# Changing a minibinder against Rrf2, mutant by mutant

The target is protein Rrf2 from Desulfovibrionaceae.

Target sequence: MRCQDCLFHISRLDDFHEETMRITTKSRYATRMVLDIAVHGQHGPVLSRDIAERQDIPLKYLEKLIRELRKAGLIVSRRGPQGGHTLAIPATDITVGDIVRIMECPPKYDDCACADNDCEGCPMAEGCLTRNIWVETTRCMFEKLDSFVIGELIK

Starting binder: PSYEEQLRELIRRLKEILARTRDRQDAAIKAVMIGIQERKIAKGTDDGAEYVVASGRRVLNHFQ

Structure prediction before any mutation:
Amino acid sequence: MRCQDCLFHISRLDDFHEETMRITTKSRYATRMVLDIAVHGQHGPVLSRDIAERQDIPLKYLEKLIRELRKAGLIVSRRGPQGGHTLAIPATDITVGDIVRIMECPPKYDDCACADNDCEGCPMAEGCLTRNIWVETTRCMFEKLDSFVIGELIK
Amino acid sequence: PSYEEQLRELIRRLKEILARTRDRQDAAIKAVMIGIQERKIAKGTDDGAEYVVASGRRVLNHFQ
Repeated sequence: MRCQDCLFHISRLDDFHEETMRITTKSRYATRMVLDIAVHGQHGPVLSRDIAERQDIPLKYLEKLIRELRKAGLIVSRRGPQGGHTLAIPATDITVGDIVRIMECPPKYDDCACADNDCEGCPMAEGCLTRNIWVETTRCMFEKLDSFVIGELIK
Repeated sequence: PSYEEQLRELIRRLKEILARTRDRQDAAIKAVMIGIQERKIAKGTDDGAEYVVASGRRVLNHFQ
């Protein structure tokens, strides 16, 4: 239990393999949308309907993803005839891992409150061993996702 | 102040906002945006330093 005193108060050790091993349609569409804005937004804002058409995403669903990315601060939107969407952060600073984290909001398992990395005597020691399997798997997955920088993918 | 000093100050202010954030999803999102800024420091951004600080300030303004 003390090994789970993390920033976000994540308390469920056994939820990992069901939720964090999935990259859903939501994340795939959000990634394609960010890539589309990165490619087509170099000369001005990109319209929702143009993204939806190019990426074959239902417009209503895409508008939902835009709202989530705007709330996260990854996209800036302008109204009006010259309006549309642009990246709020340079494409070279965004990874696919960033997008997946925003869309999936995975549990954060790797913040252990045990002092000095000494888990000996911790009442959760057996649970920590099982947790380490899923923590290491999740770390590897995001290390790979973070290797895909949006600005490099569009070159 | 130097580019790195400016970015570290922006990160500090973002972390203060994160500390006040009670919603789990909002906090997780803010942590991602802070991580983006922290990676800028690790990269050593001699090129485009103005853009890097400007984008970090935009993120700070978004969450204020």

Every structure and outcome here is computed by prediction, not measured in an experiment.

## 1. I29K and Y51E

Q: What do I29K in the binder's second helix and Y51E in its third do?

A: The modelled interface improves greatly, and this mutant becomes the working design. I29 rested against target A72. Lysine keeps that contact and reaches target I102, plausibly through its long carbon stem, while binder M33 also settles against A72. Position 51 has no lasting target contact before or after, though its change could still contribute.

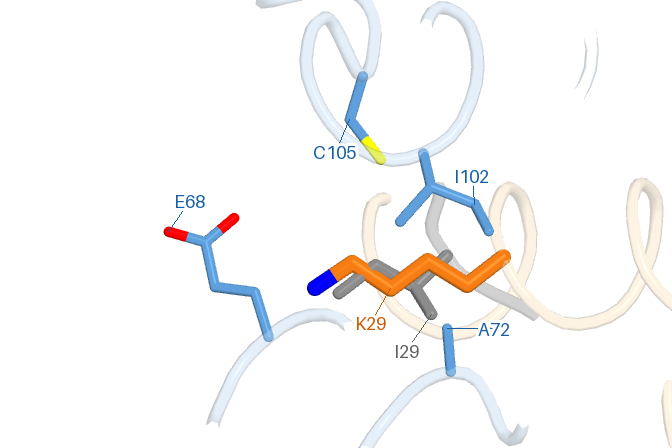
I29K near target A72 and I102, with the old side chain gray, the new one orange and target residues blue. These views use one predicted model apiece and draw its polar contacts as dashes; the discussion ignores those that don't recur across predictions.

## 2. R24L and K29L

Q: How does the second helix take R24L and K29L?

A: The mutant ranks much worse and is dropped. R24 only grazed target P107, while K29 lay against target A72 and I102. Both leucines remove a positive charge, but with no reliable pose for the complex, the cause is unclear.

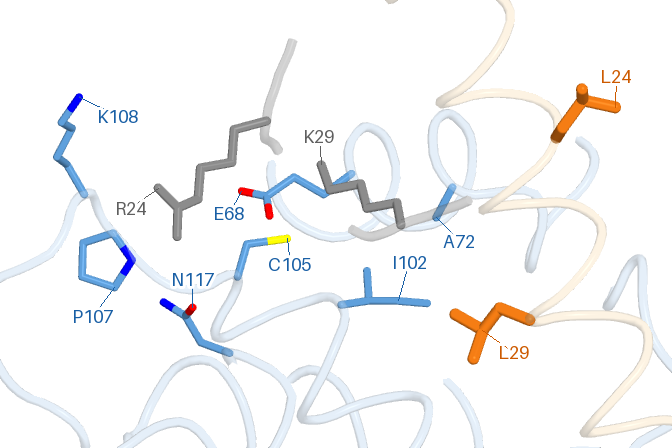
K29L and R24L overlaid on the earlier pose, near target A72, I102 and P107.

## 3. K29I and H62P

Q: What happens when K29I restores isoleucine alongside H62P?

A: Predicted binding is much weaker, so neither change stays. The binder shifts, and I29 meets target K71 and A72 but misses I102. H62 hydrogen-bonded to the backbone of target K71 and G73. Proline cannot donate such bonds, makes no lasting contact, and may distort the end of the third helix.

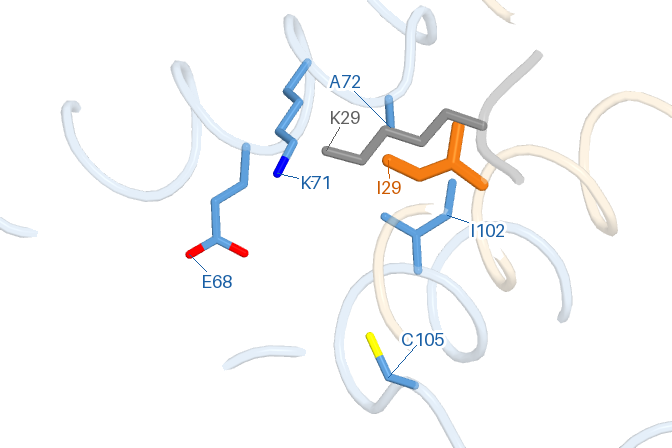
K29I beside target K71, A72 and I102.

## 4. K29I and I36R

Q: And if K29I comes with I36R instead?

A: The modelled interface deteriorates sharply, and the working design stands. Again, I29 misses target I102. Position 36, midway along the second helix, trades packing on target D98 for packing on I89 and a salt bridge to D93. Binder K43 loses its own bridge to D93, so the arginine may simply displace an existing partner.

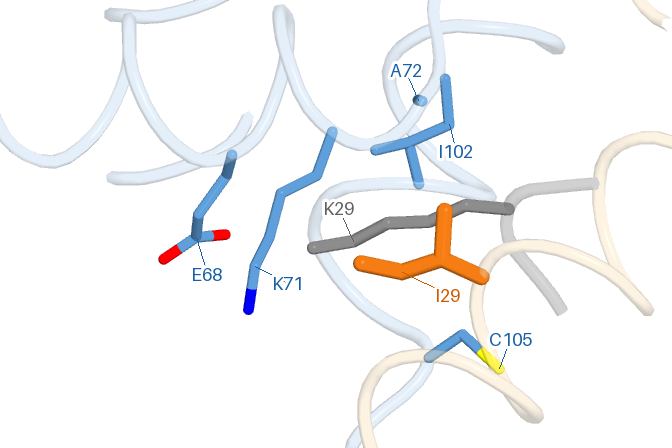
K29I with target E68, K71, A72 and I102.

## 5. V32I and R39K

Q: What comes of two conservative second-helix changes, V32I and R39K?

A: The mutant ranks far worse and is set aside, with no trustworthy pose. V32 nestled against target D98, R101 and I102, where an extra carbon may not fit. R39 bridged to target D98 and hydrogen-bonded to the D93 backbone, a double job that lysine's single amino group may struggle with.

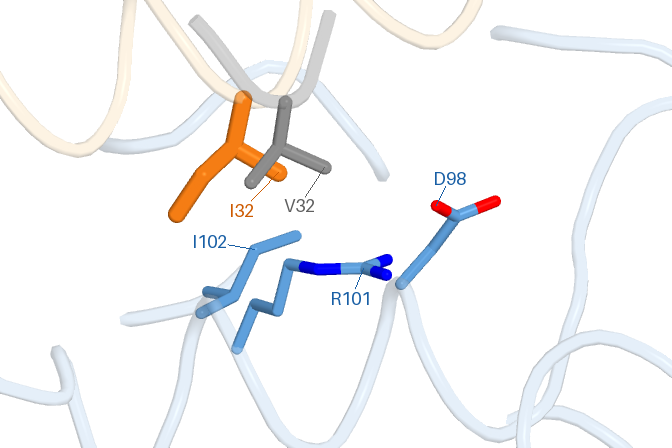
V32I next to target D98, R101 and I102.

## 6. K29G and R39Y

Q: How do K29G and R39Y fare?

A: Predicted binding is far weaker, and both are discarded. The binder cannot be placed with confidence, so explanations are inferences. Glycine has no side chain to lay against target A72 and I102, and it tends to loosen helices. Tyrosine lacks the charge that paired R39 with target D98.

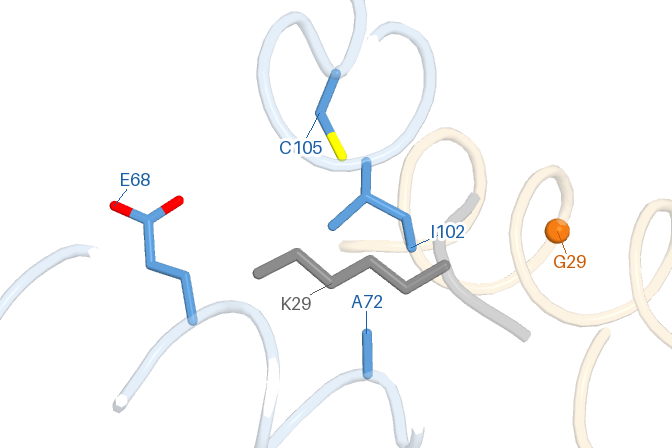
K29G overlaid on the earlier pose, near target A72 and I102.

## 7. R24P and K40R

Q: What is the effect of R24P and K40R in the second helix?

A: The modelled interface improves, and both join the working design. R40 packs and forms a salt bridge with target D93, just as lysine did. P24 gives up a glancing touch on target P107, and sits near the helix's start, where proline is often tolerated.

In the third helix, S55 gains contact with target I89, H62 with V76 and F63 with G73. Meanwhile, binder M33 leaves target A72 and I89, and H62 loses its hydrogen bond to K71. These exchanges don't reveal which change helps.

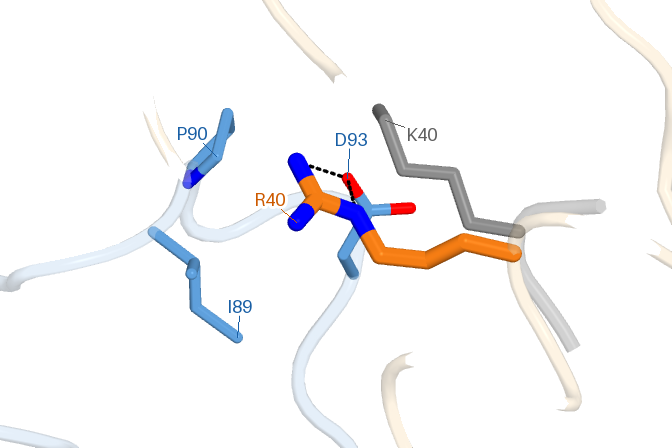
K40R beside target I89, P90 and D93.

## 8. I36Y and S55Y

Q: What about two tyrosines, I36Y and S55Y?

A: This mutant ranks much worse and goes no further. Binder I36 and S55 both lay against target I89, on a loop, and I36 also touched D98. Two aromatic rings could crowd that spot, though no dependable pose emerges to show it.

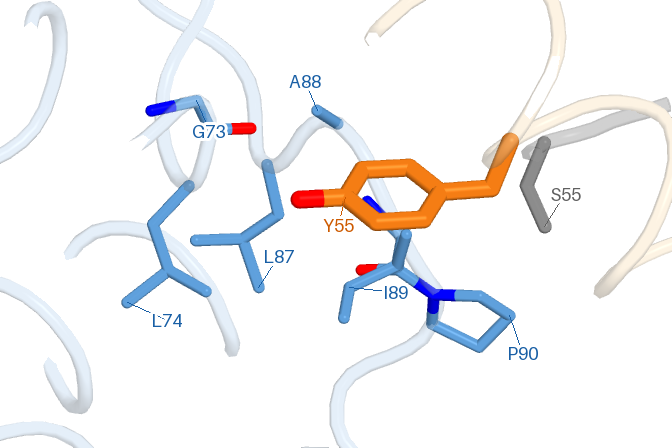
S55Y overlaid on the earlier pose, near target G73, A88 and I89.

## 9. K43R and S55A

Q: Where do K43R in the second helix and S55A in the third lead?

A: Predicted binding is stronger, and the working design takes both. R43 keeps lysine's salt bridge to target D93 and adds a hydrogen bond to the T92 backbone. A55, a small helix-friendly residue, only brushes target G73 and I89.

The binder shifts, bringing its V52 onto target I89, R58 onto V76 and V59 onto A72. Binder D26 loses a salt bridge to target K71, and K29 leaves I102, now lying along E68, K71 and A72 with a salt bridge to E68. The benefit may come from this overall reseating.

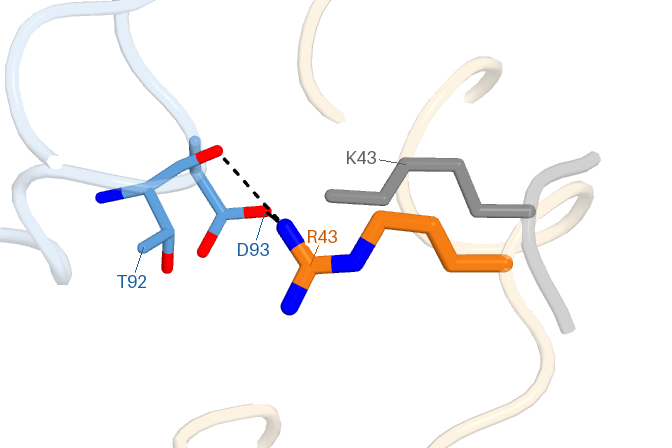
K43R beside target T92 and D93.

## 10. I36A and V59A

Q: What does trimming side chains with I36A and V59A do?

A: The modelled interface deteriorates badly, and the mutant is rejected. No convincing pose remains. I36 packed against target I89 and D98, and V59 against target A72, so the alanines probably remove useful nonpolar surface from both helices.

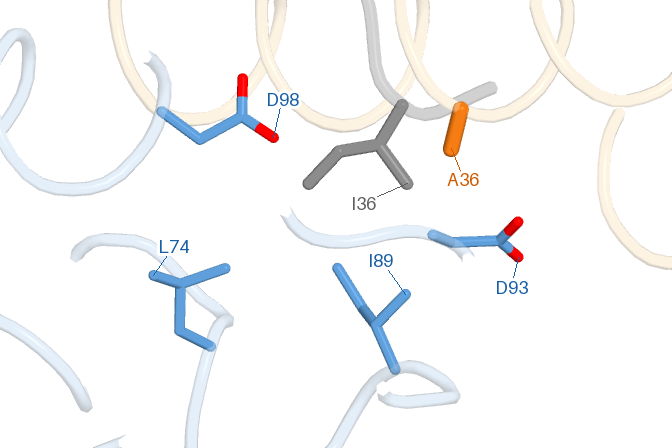
I36A near target L74, I89, D93 and D98.

## 11. K29R and V59P

Q: How does the binder respond to K29R and V59P?

A: It ranks far worse, leaving the working design unchanged. R29 retains the salt bridge to target E68 but brings its charge close to the positive K71. P59 loses target A72, merely skims G73 and A88, and may kink the third helix. The pose moves, and binder V52 comes off target I89.

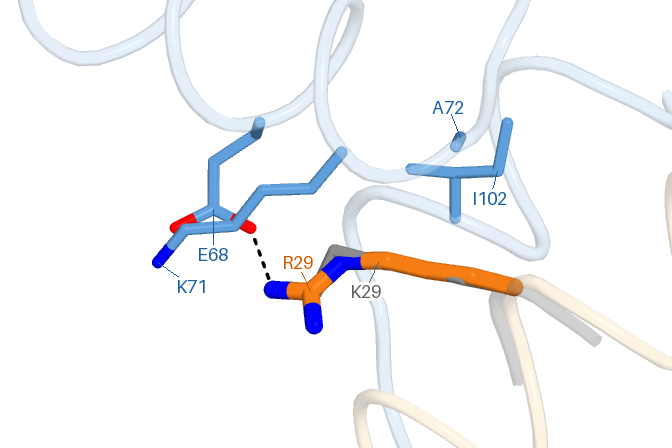
K29R among target E68, K71 and A72.

## 12. R40K and R43K

Q: What if R40K and R43K bring back both lysines?

A: Predicted binding is much weaker, so the arginines stay. The local contacts don't explain it, since both lysines bridge to target D93 and K43 even keeps the hydrogen bond to T92. The binder does shift, pulling its I36 and V52 off target I89 and its R58 off V76. The arginines may therefore help hold the overall position.

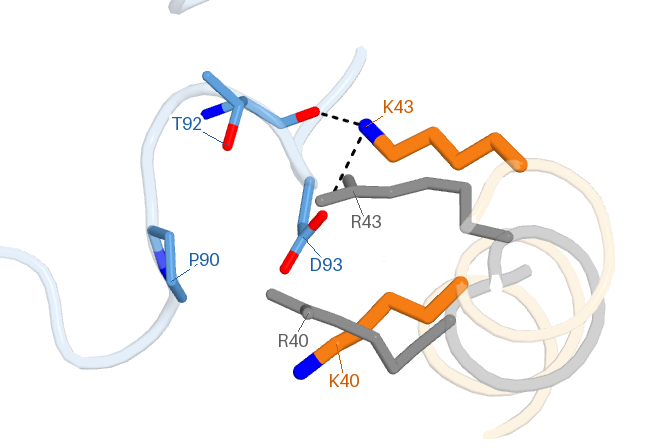
R43K and R40K beside target T92 and D93.

## 13. K29R and I36L

Q: What follows from pairing K29R with I36L?

A: The modelled interface deteriorates markedly, and neither change is kept. R29 again bridges to target E68 while approaching K71's like charge. L36 holds target I89 but trades D98 for D93. Binder R43 loses its bond to target T92, V52 leaves I89 and V59 leaves A72. Either repulsion or leucine's different branching could be responsible.

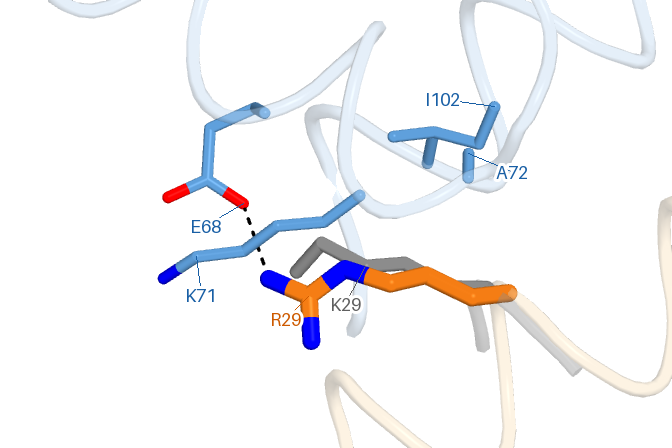
K29R with target E68, K71, A72 and I102.

## 14. I36V and R43Q

Q: How do I36V and R43Q compare with the working design?

A: They rank much worse and are left behind. The shorter V36 touches target D98 but no longer reaches I89. Neutral Q43 loses both the salt bridge to target D93 and the hydrogen bond to T92. As the binder moves, its A28, V52 and R58 also lose their packing.

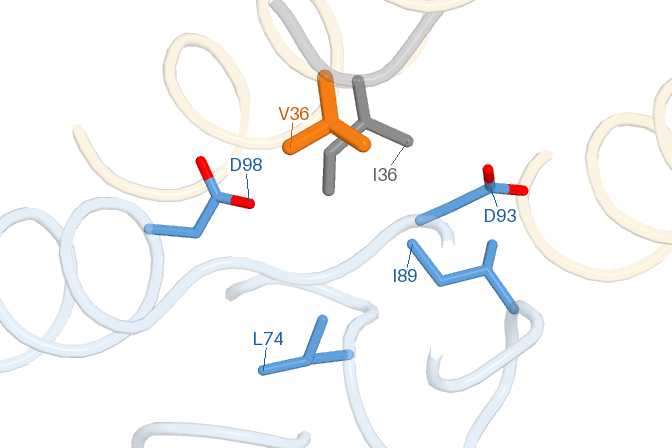
I36V near target I89, D93 and D98.

## 15. R40D and V59E

Q: What do two acidic changes, R40D and V59E, bring?

A: Predicted binding is far weaker, with no reliable pose, and the mutant is dropped. Aspartate would be expected to repel target D93, R40's former partner. Glutamate puts a charge where valine met the nonpolar target A72.

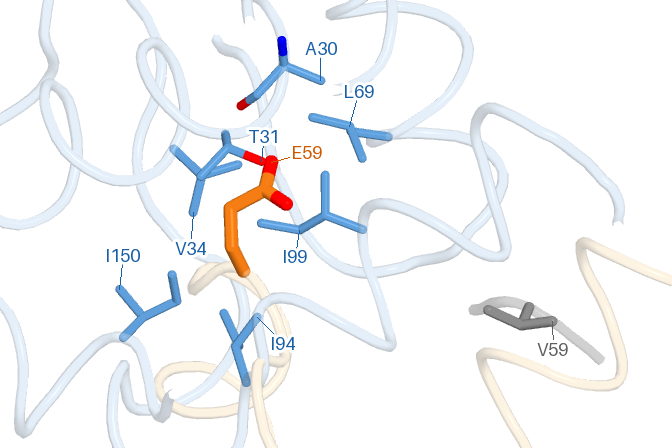
V59E overlaid on the earlier pose, with target residues including L69, I94 and I99.

## 16. V32Q and R39Y

Q: What happens with V32Q and R39Y together?

A: The mutant ranks far worse and is not adopted. The complex has no credible pose. Glutamine is longer and more polar than the valine that fitted against target D98, R101 and I102, and tyrosine again cannot supply R39's salt bridge to D98.

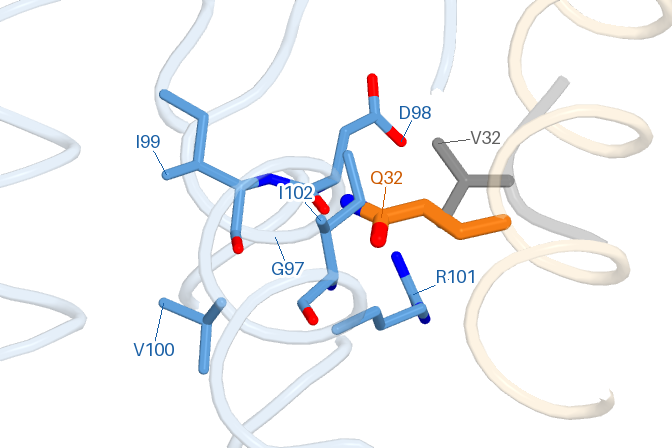
V32Q overlaid on the earlier pose, near target D98, R101 and I102.

## What this target wants

The best design is mutant 9, carrying R24P, I29K, K40R, K43R, Y51E and S55A. It ranks far better than the start, and its interface is predicted with confidence.

Final binder: PSYEEQLRELIRRLKEILARTRDPQDAAKKAVMIGIQERRIARGTDDGAEEVVAAGRRVLNHFQ

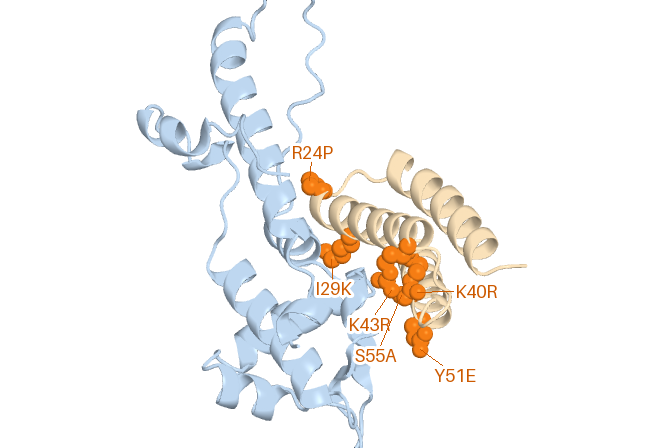
The final complex, with the target pale blue, the binder pale orange and side chains that differ from the start as orange spheres.

Changes always came in pairs, so preferences at single positions are inferences. The predictions favor positive side chains facing the target's acids: binder R39 at target D98, R40 and R43 at D93, and K29 at E68. Arginine is favored at 39, 40 and 43, but lysine at 29, where arginine's charge comes close to target K71.

They also favor closely sized nonpolar residues: binder V32 against target D98, R101 and I102, I36 against I89 and D98, and V52 and V59 against I89 and A72. Position 55 does well small. Binder Q25 and A28 on target C105, M33 on G73, R58 on V76 and H62 on K71 complete the interface.

The predictions argue against resizing binder positions 32 and 36, adding bulk at 55, removing the positive charges, and placing acids at 40 or 59 or proline at 59 or 62. Even swaps that look conservative appear in mutants with much weaker predicted binding.